# Substitutions in a nanobody against a lysozyme inhibitor domain protein

The target is a C-type lysozyme inhibitor domain-containing protein from Burkholderiales.

Target sequence: MTHSRSALAACAVLALLGSASANAAPAPGHYDARLCVATSDAAPSCGPARVDWRSGQRVQVQISDVVYRLKLHSSQLDVVLMQGSMQLDEFSADYAWQGDTLQFADRDKGARYELQLGARKR

Starting nanobody, numbered sequentially along the chain: DVQLVESGGGLVQAGGSLGLSCAASGTDVKNYVAGWYRQAPGKQREMVATSSPTGKAFYADSAKGRFTISRDNAKNTVYLQMNSLKPEDTAVYYCNYMNVYVPPFGPTYWGQGTQVTVSS

This is the structural model for those sequences.
């Protein structure tokens, strides 16, 4: 019996980071998600979110009674932060995809955001 | 321990002005949304104005054009300048700070309130 187990520990992970692939937005639907935010030099802090990904690249990220309304354009996104009918904030930012994670930053506040999409619920 | 102390309320005639302030202690609120709310007798508390950490201001329709929110993060203080006051502005005014950016969100901090009475 010949047992040539070539245990090739293929570390292909490093070769895939060269071109940031801006893959397409996820299919419209409802997603469980996690929103992570880091301010200044602090470590990220994360919490659960519910996501409604709508047609036309409009996204609602619900956290408790607060909603981030996102509109994704080709290179930038717009954010409007709502509590009920009251607007709390707004900004625009460049964005990037890292796998199922949408990354963007509010440069004026020094805040970096990661929306980590999970399972599609419907 | 976080405390918010509102001040500047009082009695004013219709058409008059008042400036409210809310000083925070016990935490740094520079990354919080600051808000002014009011509650008239027998009514639910309603949001009047909000200020983002960078000073962007947003208003309820009833306040637009008459009220101005501002903040001084170095003093941990938020202000509400109220002009052209009407009797329907009579209420207890409360400030708060909301952590709506860094999960987990909350808690929301509230002050004790300051009475504003607008006589006709």
């Amino acid at each position: 019996m010949t047992h040539s187990r070539s245990a090739l520990a293929a570390c292909a992970v490093l070769a895939l980071l060269g071109s940031a692939s801006a893959n397409a937005a996820p299919a419209p639907g409802h997603y469980d998600a996690r929103l992570c935010v880091a301010t200044s030099d602090a470590a990220p802090s994360c919490g659960p979110a519910r996501v409604d990904w709508r047609s036309g690249q409009r996204v609602q990220v619900q956290i408790s009674d607060v909603v981030y309304r996102l509109k994704l354009h080709s290179s930038q996104l717009d954010v409007v932060l709502m509590q009920g009918s009251m607007q709390l904030d707004e900004f625009s930012a460049d964005y990037a995809w890292q796998g199922d994670t949408l990354q963007f930053a509010d440069r004026d506040k020094g805040a970096r955001y990661e929306l980590q999409l999970g399972a599609r619920k419907r | 321990d976080v405390q918010l102390v509102e001040s500047g309320g009082g009695l004013v005639q219709a058409g008059g002005s008042l400036g409210l302030s809310c000083a925070a202690s016990g935490t740094d609120v520079k990354n919080y949304v600051a808000g002014w709310y009011r509650q008239a007798p027998g009514k639910q508390r309603e949001m009047v104005a909000t200020s983002s950490p960078t000073g962007k201001a947003f208003y309820a329709d009833s306040a637009k054009g008459r009220f101005t929110i501002s903040r001084d993060n170095a003093k941990n203080t938020v202000y509400l300048q109220m002009n052209s006051l009407k009797p329907e502005d009579t209420a207890v005014y409360y400030c708060n700070y909301m952590n709506v950016y860094v999960p987990p969100f909350g808690p929301t901090y509230w002050g004790q309130g300051t009475q504003v009475t607008v006589s006709s």

All structures and outcomes here are computed, and none is measured in a laboratory.

1. Should Asn31Arg and Thr54Asp go into affinity maturation? The binder's Asn31, in CDR1, only grazes target Lys109, while its Thr54, in CDR2, rests against target Asp108 and Lys109. Prediction: Yes, the pair seems to boost binding, and this design becomes the parent sequence. Arg31 reaches target Thr39, and Asp54 forms a salt bridge with target Lys109, although it also lies near the target's like-charged Asp89. Either substitution could supply the gain.

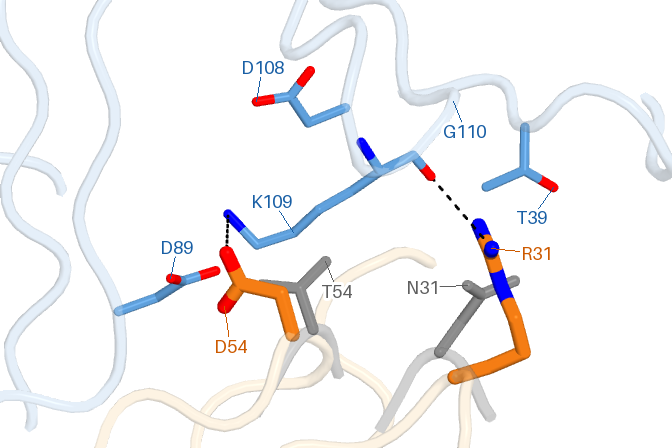
Asn31Arg and Thr54Asp, with old side chains in gray, new ones in orange, and target residues including Thr39, Asp89 and Lys109 in blue. Dashes in these pictures mark polar contacts in a single prediction; the text goes by what most predictions agree on, which may be fewer bonds.

2. Does Pro103Tyr make the nanobody a weaker binder? Pro103, in CDR3, touches target Val37, Ser45 and Ile63. Prediction: No, binding is about unchanged, and the parent sequence stays. Tyr103 lies along target residues Ser45 to Pro48 and hydrogen-bonds to the Pro48 backbone. However, binder Phe105 leaves target Ile63 and Tyr68, so gains and losses may cancel.

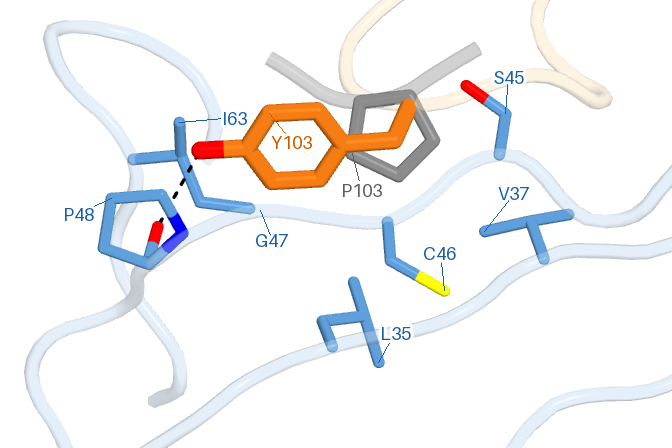
Pro103Tyr with target Val37, Ser45, Pro48 and Ile63.

3. Where does Pro103Ile stand relative to the parent sequence? It replaces the same proline beside target Val37, Ser45 and Ile63. Prediction: Ahead, and it is carried forward. Ile103 fits against target Leu35, Val37, Cys46, Gly47 and Ile63, and its backbone hydrogen-bonds to target Ser45. A branched aliphatic side chain probably suits this largely nonpolar surface better than either ring.

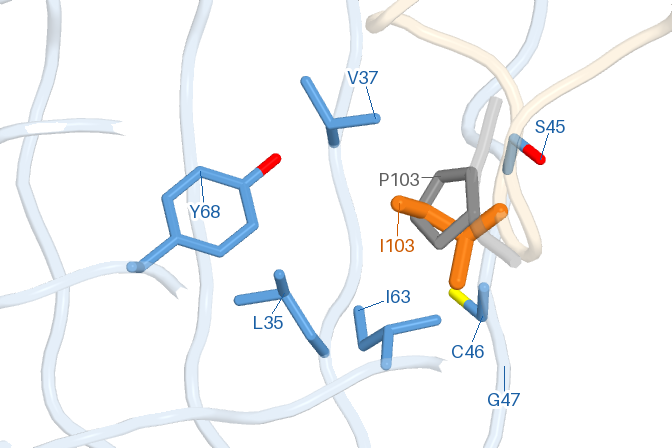
Pro103Ile with target Leu35, Val37, Cys46 and Ile63.

4. Does binding drop with Asp54Trp? The binder's Asp54 holds the salt bridge to target Lys109. Prediction: Yes, it drops sharply. Trp54 still touches the lysine but offers no opposite charge, and binder Met47 loses contact with target Leu88. Bulk seems a poor replacement for the charge pair, so Asp54 stays.

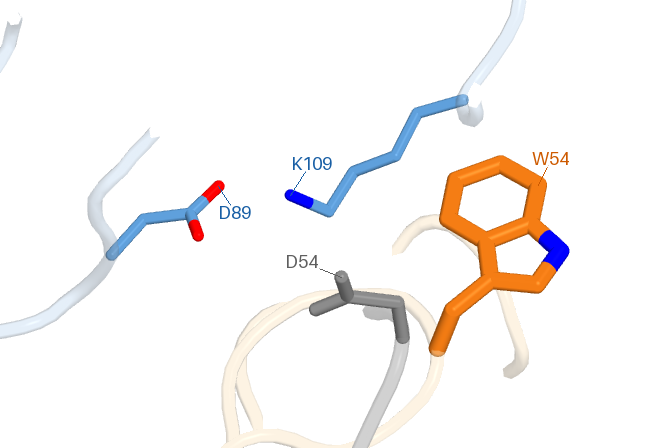
Asp54Trp with target Asp89 and Lys109.

5. Do Thr50Glu and Pro53Asp tend to improve or spoil binding? In CDR2, Thr50 hydrogen-bonds to the backbone of target Gln87, and Pro53 leans on target Lys109. Prediction: They spoil it badly, and neither is kept. Glu50 loses the hydrogen bond and only skims target Met86 and Leu88. Asp53 takes over the Lys109 salt bridge from binder Asp54 and sits near target Asp89. The added acids may bring repulsion without any extra charge pairing, though their effects cannot be separated.

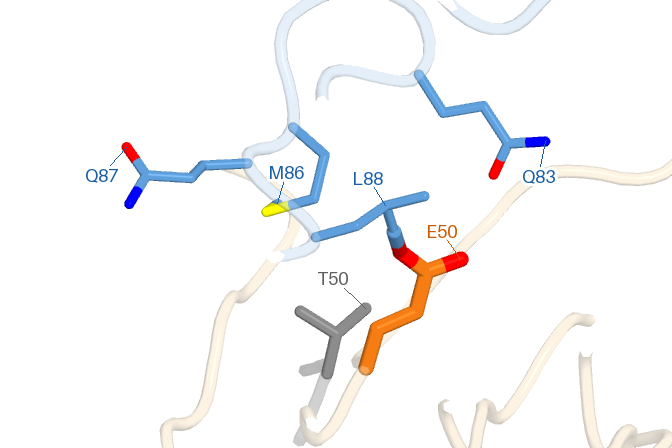
Thr50Glu with target Met86, Gln87 and Leu88.

6. Should Phe58Pro and Tyr59Asp be carried into the next parent sequence? In CDR2, Phe58 covers the target strand from Gln87 to Glu90, while Tyr59 just brushes target Met86. Prediction: No, they seem to undermine binding severely. Pro58 reaches only target Gln87, and Asp59 finds no lasting partner. Losing the aromatic cover is a plausible cause, but either substitution could also disturb the nanobody's own structure.

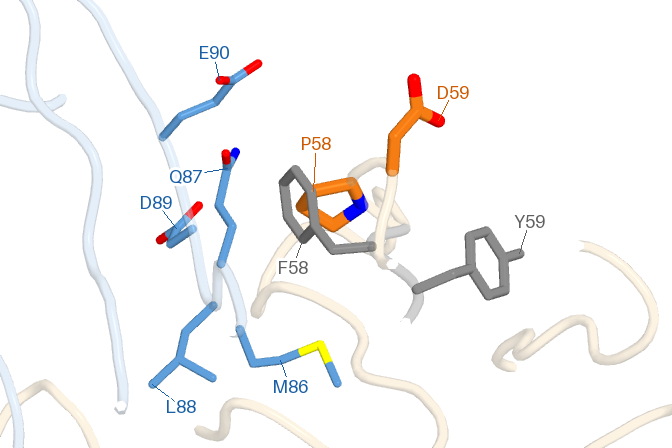
Phe58Pro and Tyr59Asp with target residues Met86 to Glu90.

7. Do Arg31Ser and Tyr101Arg weaken the binder? In the current parent sequence, Arg31 touches target Thr39, forms a salt bridge with target Asp41 and hydrogen-bonds to the backbone of target Lys109. Tyr101, in CDR3, lies against target Val37, Thr39 and Ala111. Prediction: Yes, binding is much weaker, and both are discarded. Ser31 makes no stable contact. Arg101 picks up the bond to the Lys109 backbone but gives up Val37, so it apparently cannot do the work of both lost side chains.

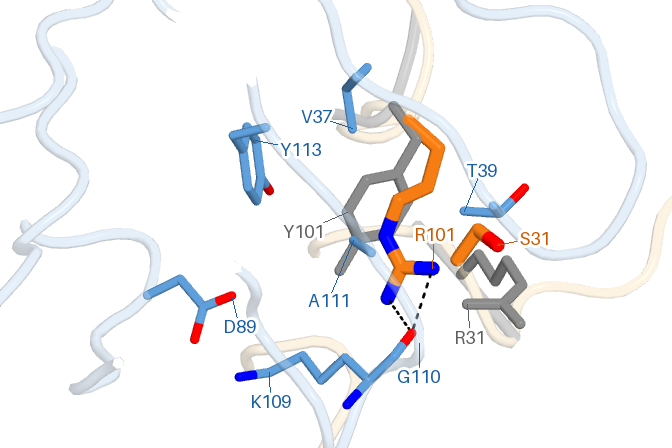
Arg31Ser and Tyr101Arg with target Val37, Thr39, Lys109 and Ala111.

8. Where does a design with Arg31His and Ile103Tyr stand against the parent sequence? Arg31 engages target Thr39, Asp41 and Lys109, and Ile103 sits on the target patch around Leu35, Val37 and Ile63. Prediction: Behind it, so the parent sequence stays. His31 has no steady hold on the target, and Tyr103 trades Leu35 and Val37 for target Pro48. Binder Phe105 again leaves target Ile63 and Tyr68. Both substitutions may contribute.

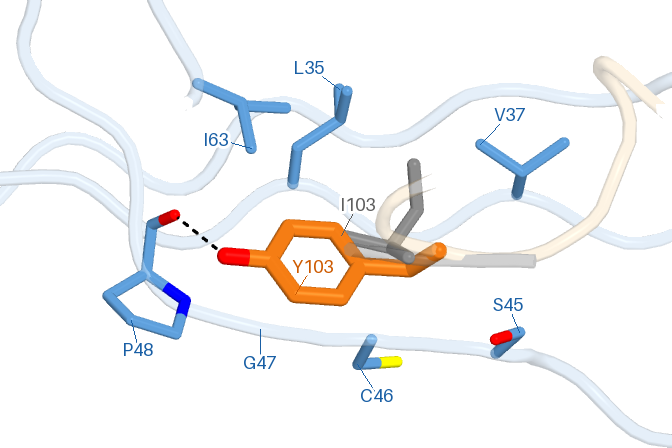
Ile103Tyr with target Leu35, Val37, Pro48 and Ile63.

9. Does binding fall with Thr50Tyr and Phe58Trp? The binder's Thr50 bonds to the backbone of target Gln87, and its Phe58 spans target Gln87 to Glu90. Prediction: Yes, it falls steeply, and the pair is set aside. Tyr50 keeps the hydrogen bond and presses on target Met86 to Leu88, while Trp58 misses target Asp89 and Glu90. Two enlarged side chains may crowd each other along one strand.

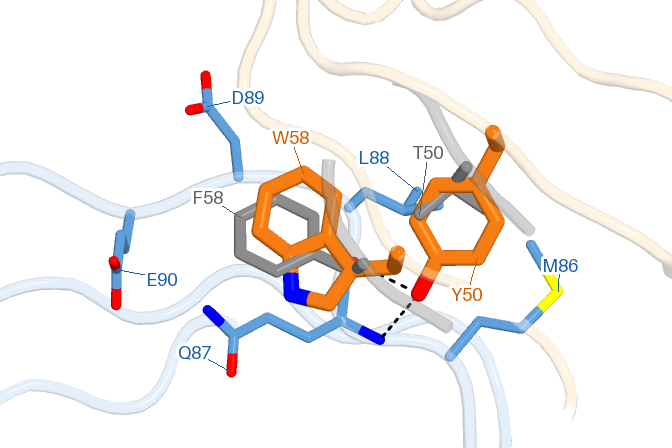
Thr50Tyr and Phe58Trp with target residues Met86 to Glu90.

10. Does Ile103Leu tend to help or harm binding? Ile103 contacts target Leu35, Val37, Cys46, Gly47 and Ile63. Prediction: It seems to do neither, and Ile103 stays. Leu103 covers nearly the same patch and keeps the backbone hydrogen bond to target Ser45. Aliphatic character and size appear to matter more here than where the side chain branches.

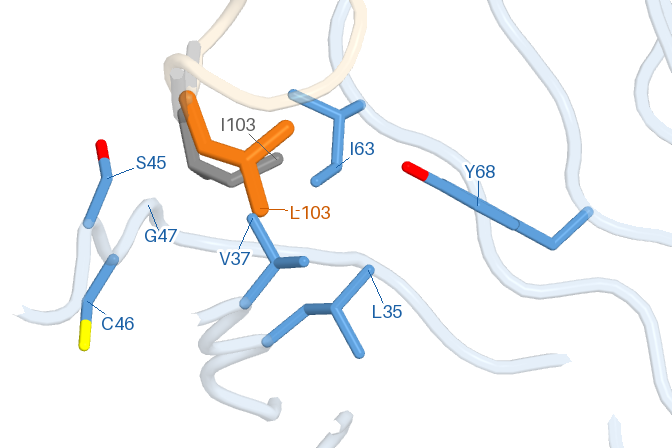
Ile103Leu with target Leu35, Val37, Ser45 and Ile63.

11. Should Thr50Ala and Asp54Asn go into affinity maturation? Thr50 supplies the hydrogen bond to target Gln87, and Asp54 the salt bridge to target Lys109. Prediction: No, they seem to undermine binding. Ala50 touches target Leu88 and Asn54 stays against Lys109, but both polar links are gone. Alanine has no hydroxyl and asparagine no charge, and either loss could explain the result.

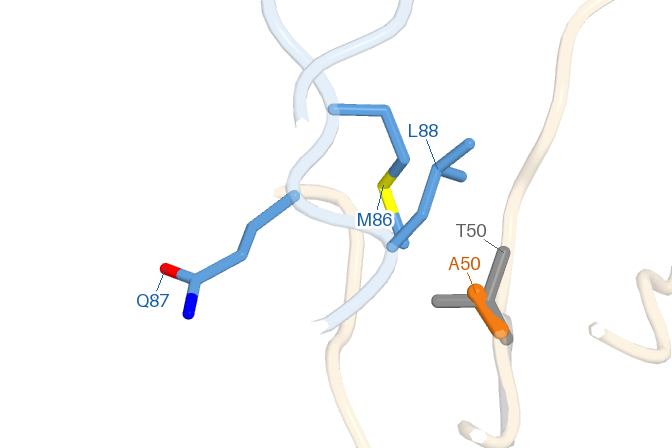
Thr50Ala with target Met86, Gln87 and Leu88.

12. Does Asp54Pro make this a weaker binder? Asp54 both rests on target Lys109 and pairs with its charge. Prediction: Yes, far weaker, so Asp54 is retained. Pro54 hardly reaches the lysine, and binder Arg31 loses its contacts with target Thr39 and Lys109. The missing salt bridge is again a likely cause, and proline may also strain the loop.

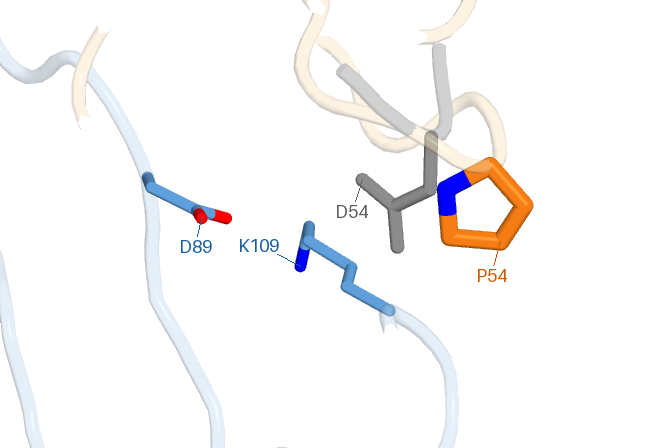
Asp54Pro with target Asp89 and Lys109.

13. Where do Val33Ile and Pro53Leu leave the design relative to the parent sequence? Val33, in CDR1, touches target Leu88, and Pro53 meets target Lys109. Prediction: Behind it, and neither is adopted. Ile33 keeps the Leu88 contact, but Leu53 only grazes Lys109, and binder Arg31 loses its bond to that lysine's backbone. A looser fit around Lys109 may be responsible, though Ile33 cannot be ruled out.

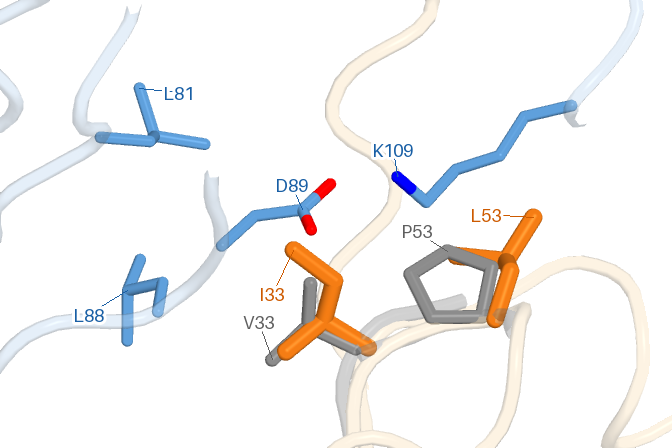
Val33Ile and Pro53Leu with target Leu81, Leu88, Asp89 and Lys109.

14. Does binding drop with Tyr101Ile? The binder's Tyr101 lies across target Val37, Thr39 and Ala111. Prediction: Yes, it drops, and Tyr101 stays. Ile101 touches target Lys109 and Ala111 but no longer reaches Val37 or Thr39, and binder Asp54 loses its salt bridge. The longer aromatic side chain probably fills this space while leaving Lys109 placed to pair with Asp54.

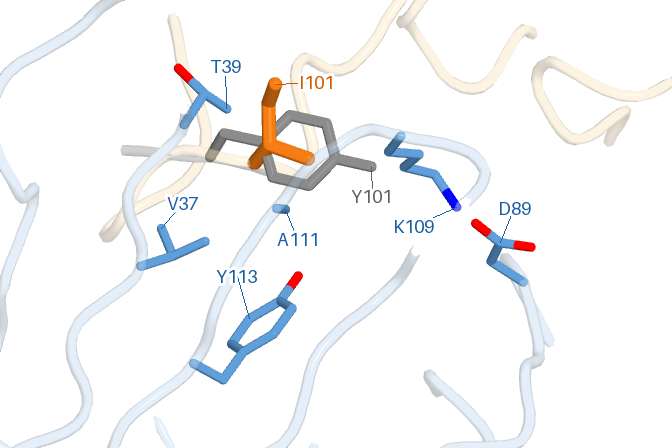
Tyr101Ile with target Val37, Thr39, Lys109 and Ala111.

15. Does Phe58Trp alone tend to improve or spoil binding? Phe58 lies over target Gln87 to Glu90. Prediction: It seems to do neither, and Phe58 stays. Trp58 covers the same stretch, so either ring appears to serve. This suggests that the large loss in design 9 comes from Tyr50, alone or in combination with Trp58.

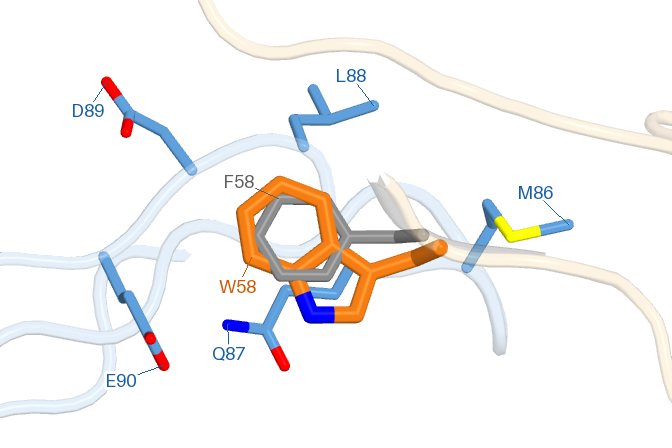
Phe58Trp with target residues Met86 to Glu90.

The best overall is design 3, which carries Asn31Arg, Thr54Asp and Pro103Ile. It is predicted to bind far better than the starting nanobody, and its interface is modelled with confidence.

Final sequence: DVQLVESGGGLVQAGGSLGLSCAASGTDVKRYVAGWYRQAPGKQREMVATSSPDGKAFYADSAKGRFTISRDNAKNTVYLQMNSLKPEDTAVYYCNYMNVYVIPFGPTYWGQGTQVTVSS

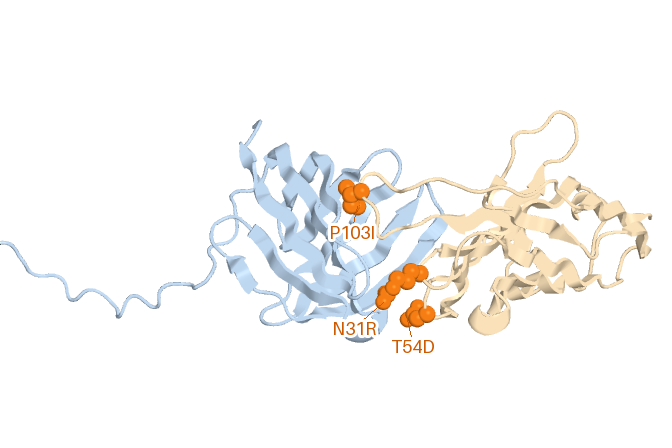
The final complex, with the target in pale blue, the binder in pale orange, and the side chains from Asn31Arg, Thr54Asp and Pro103Ile as orange spheres.

For this target, the predictions favor a binder that surrounds target Lys109, with an aspartate at binder position 54 to pair with its charge and Pro53 alongside. They also favor an arginine at binder position 31, long enough to reach both that lysine's backbone and target Asp41. In CDR3, they favor isoleucine or leucine at 103 for the nonpolar patch of target Leu35, Val37 and Ile63, and tyrosine at 101 across target Val37, Thr39 and Ala111. Along the target strand from Gln87 to Glu90, they favor phenylalanine or tryptophan at binder position 58 and a small, hydrogen-bonding threonine at 50.

The predictions argue against removing the charge at binder position 54 or the ring at 101. On the less direct evidence of paired substitutions, they also disfavor shorter side chains at 31, acidic or bulky ones at 50 and 53, alanine at 50, proline at 58, and tyrosine in place of Ile103.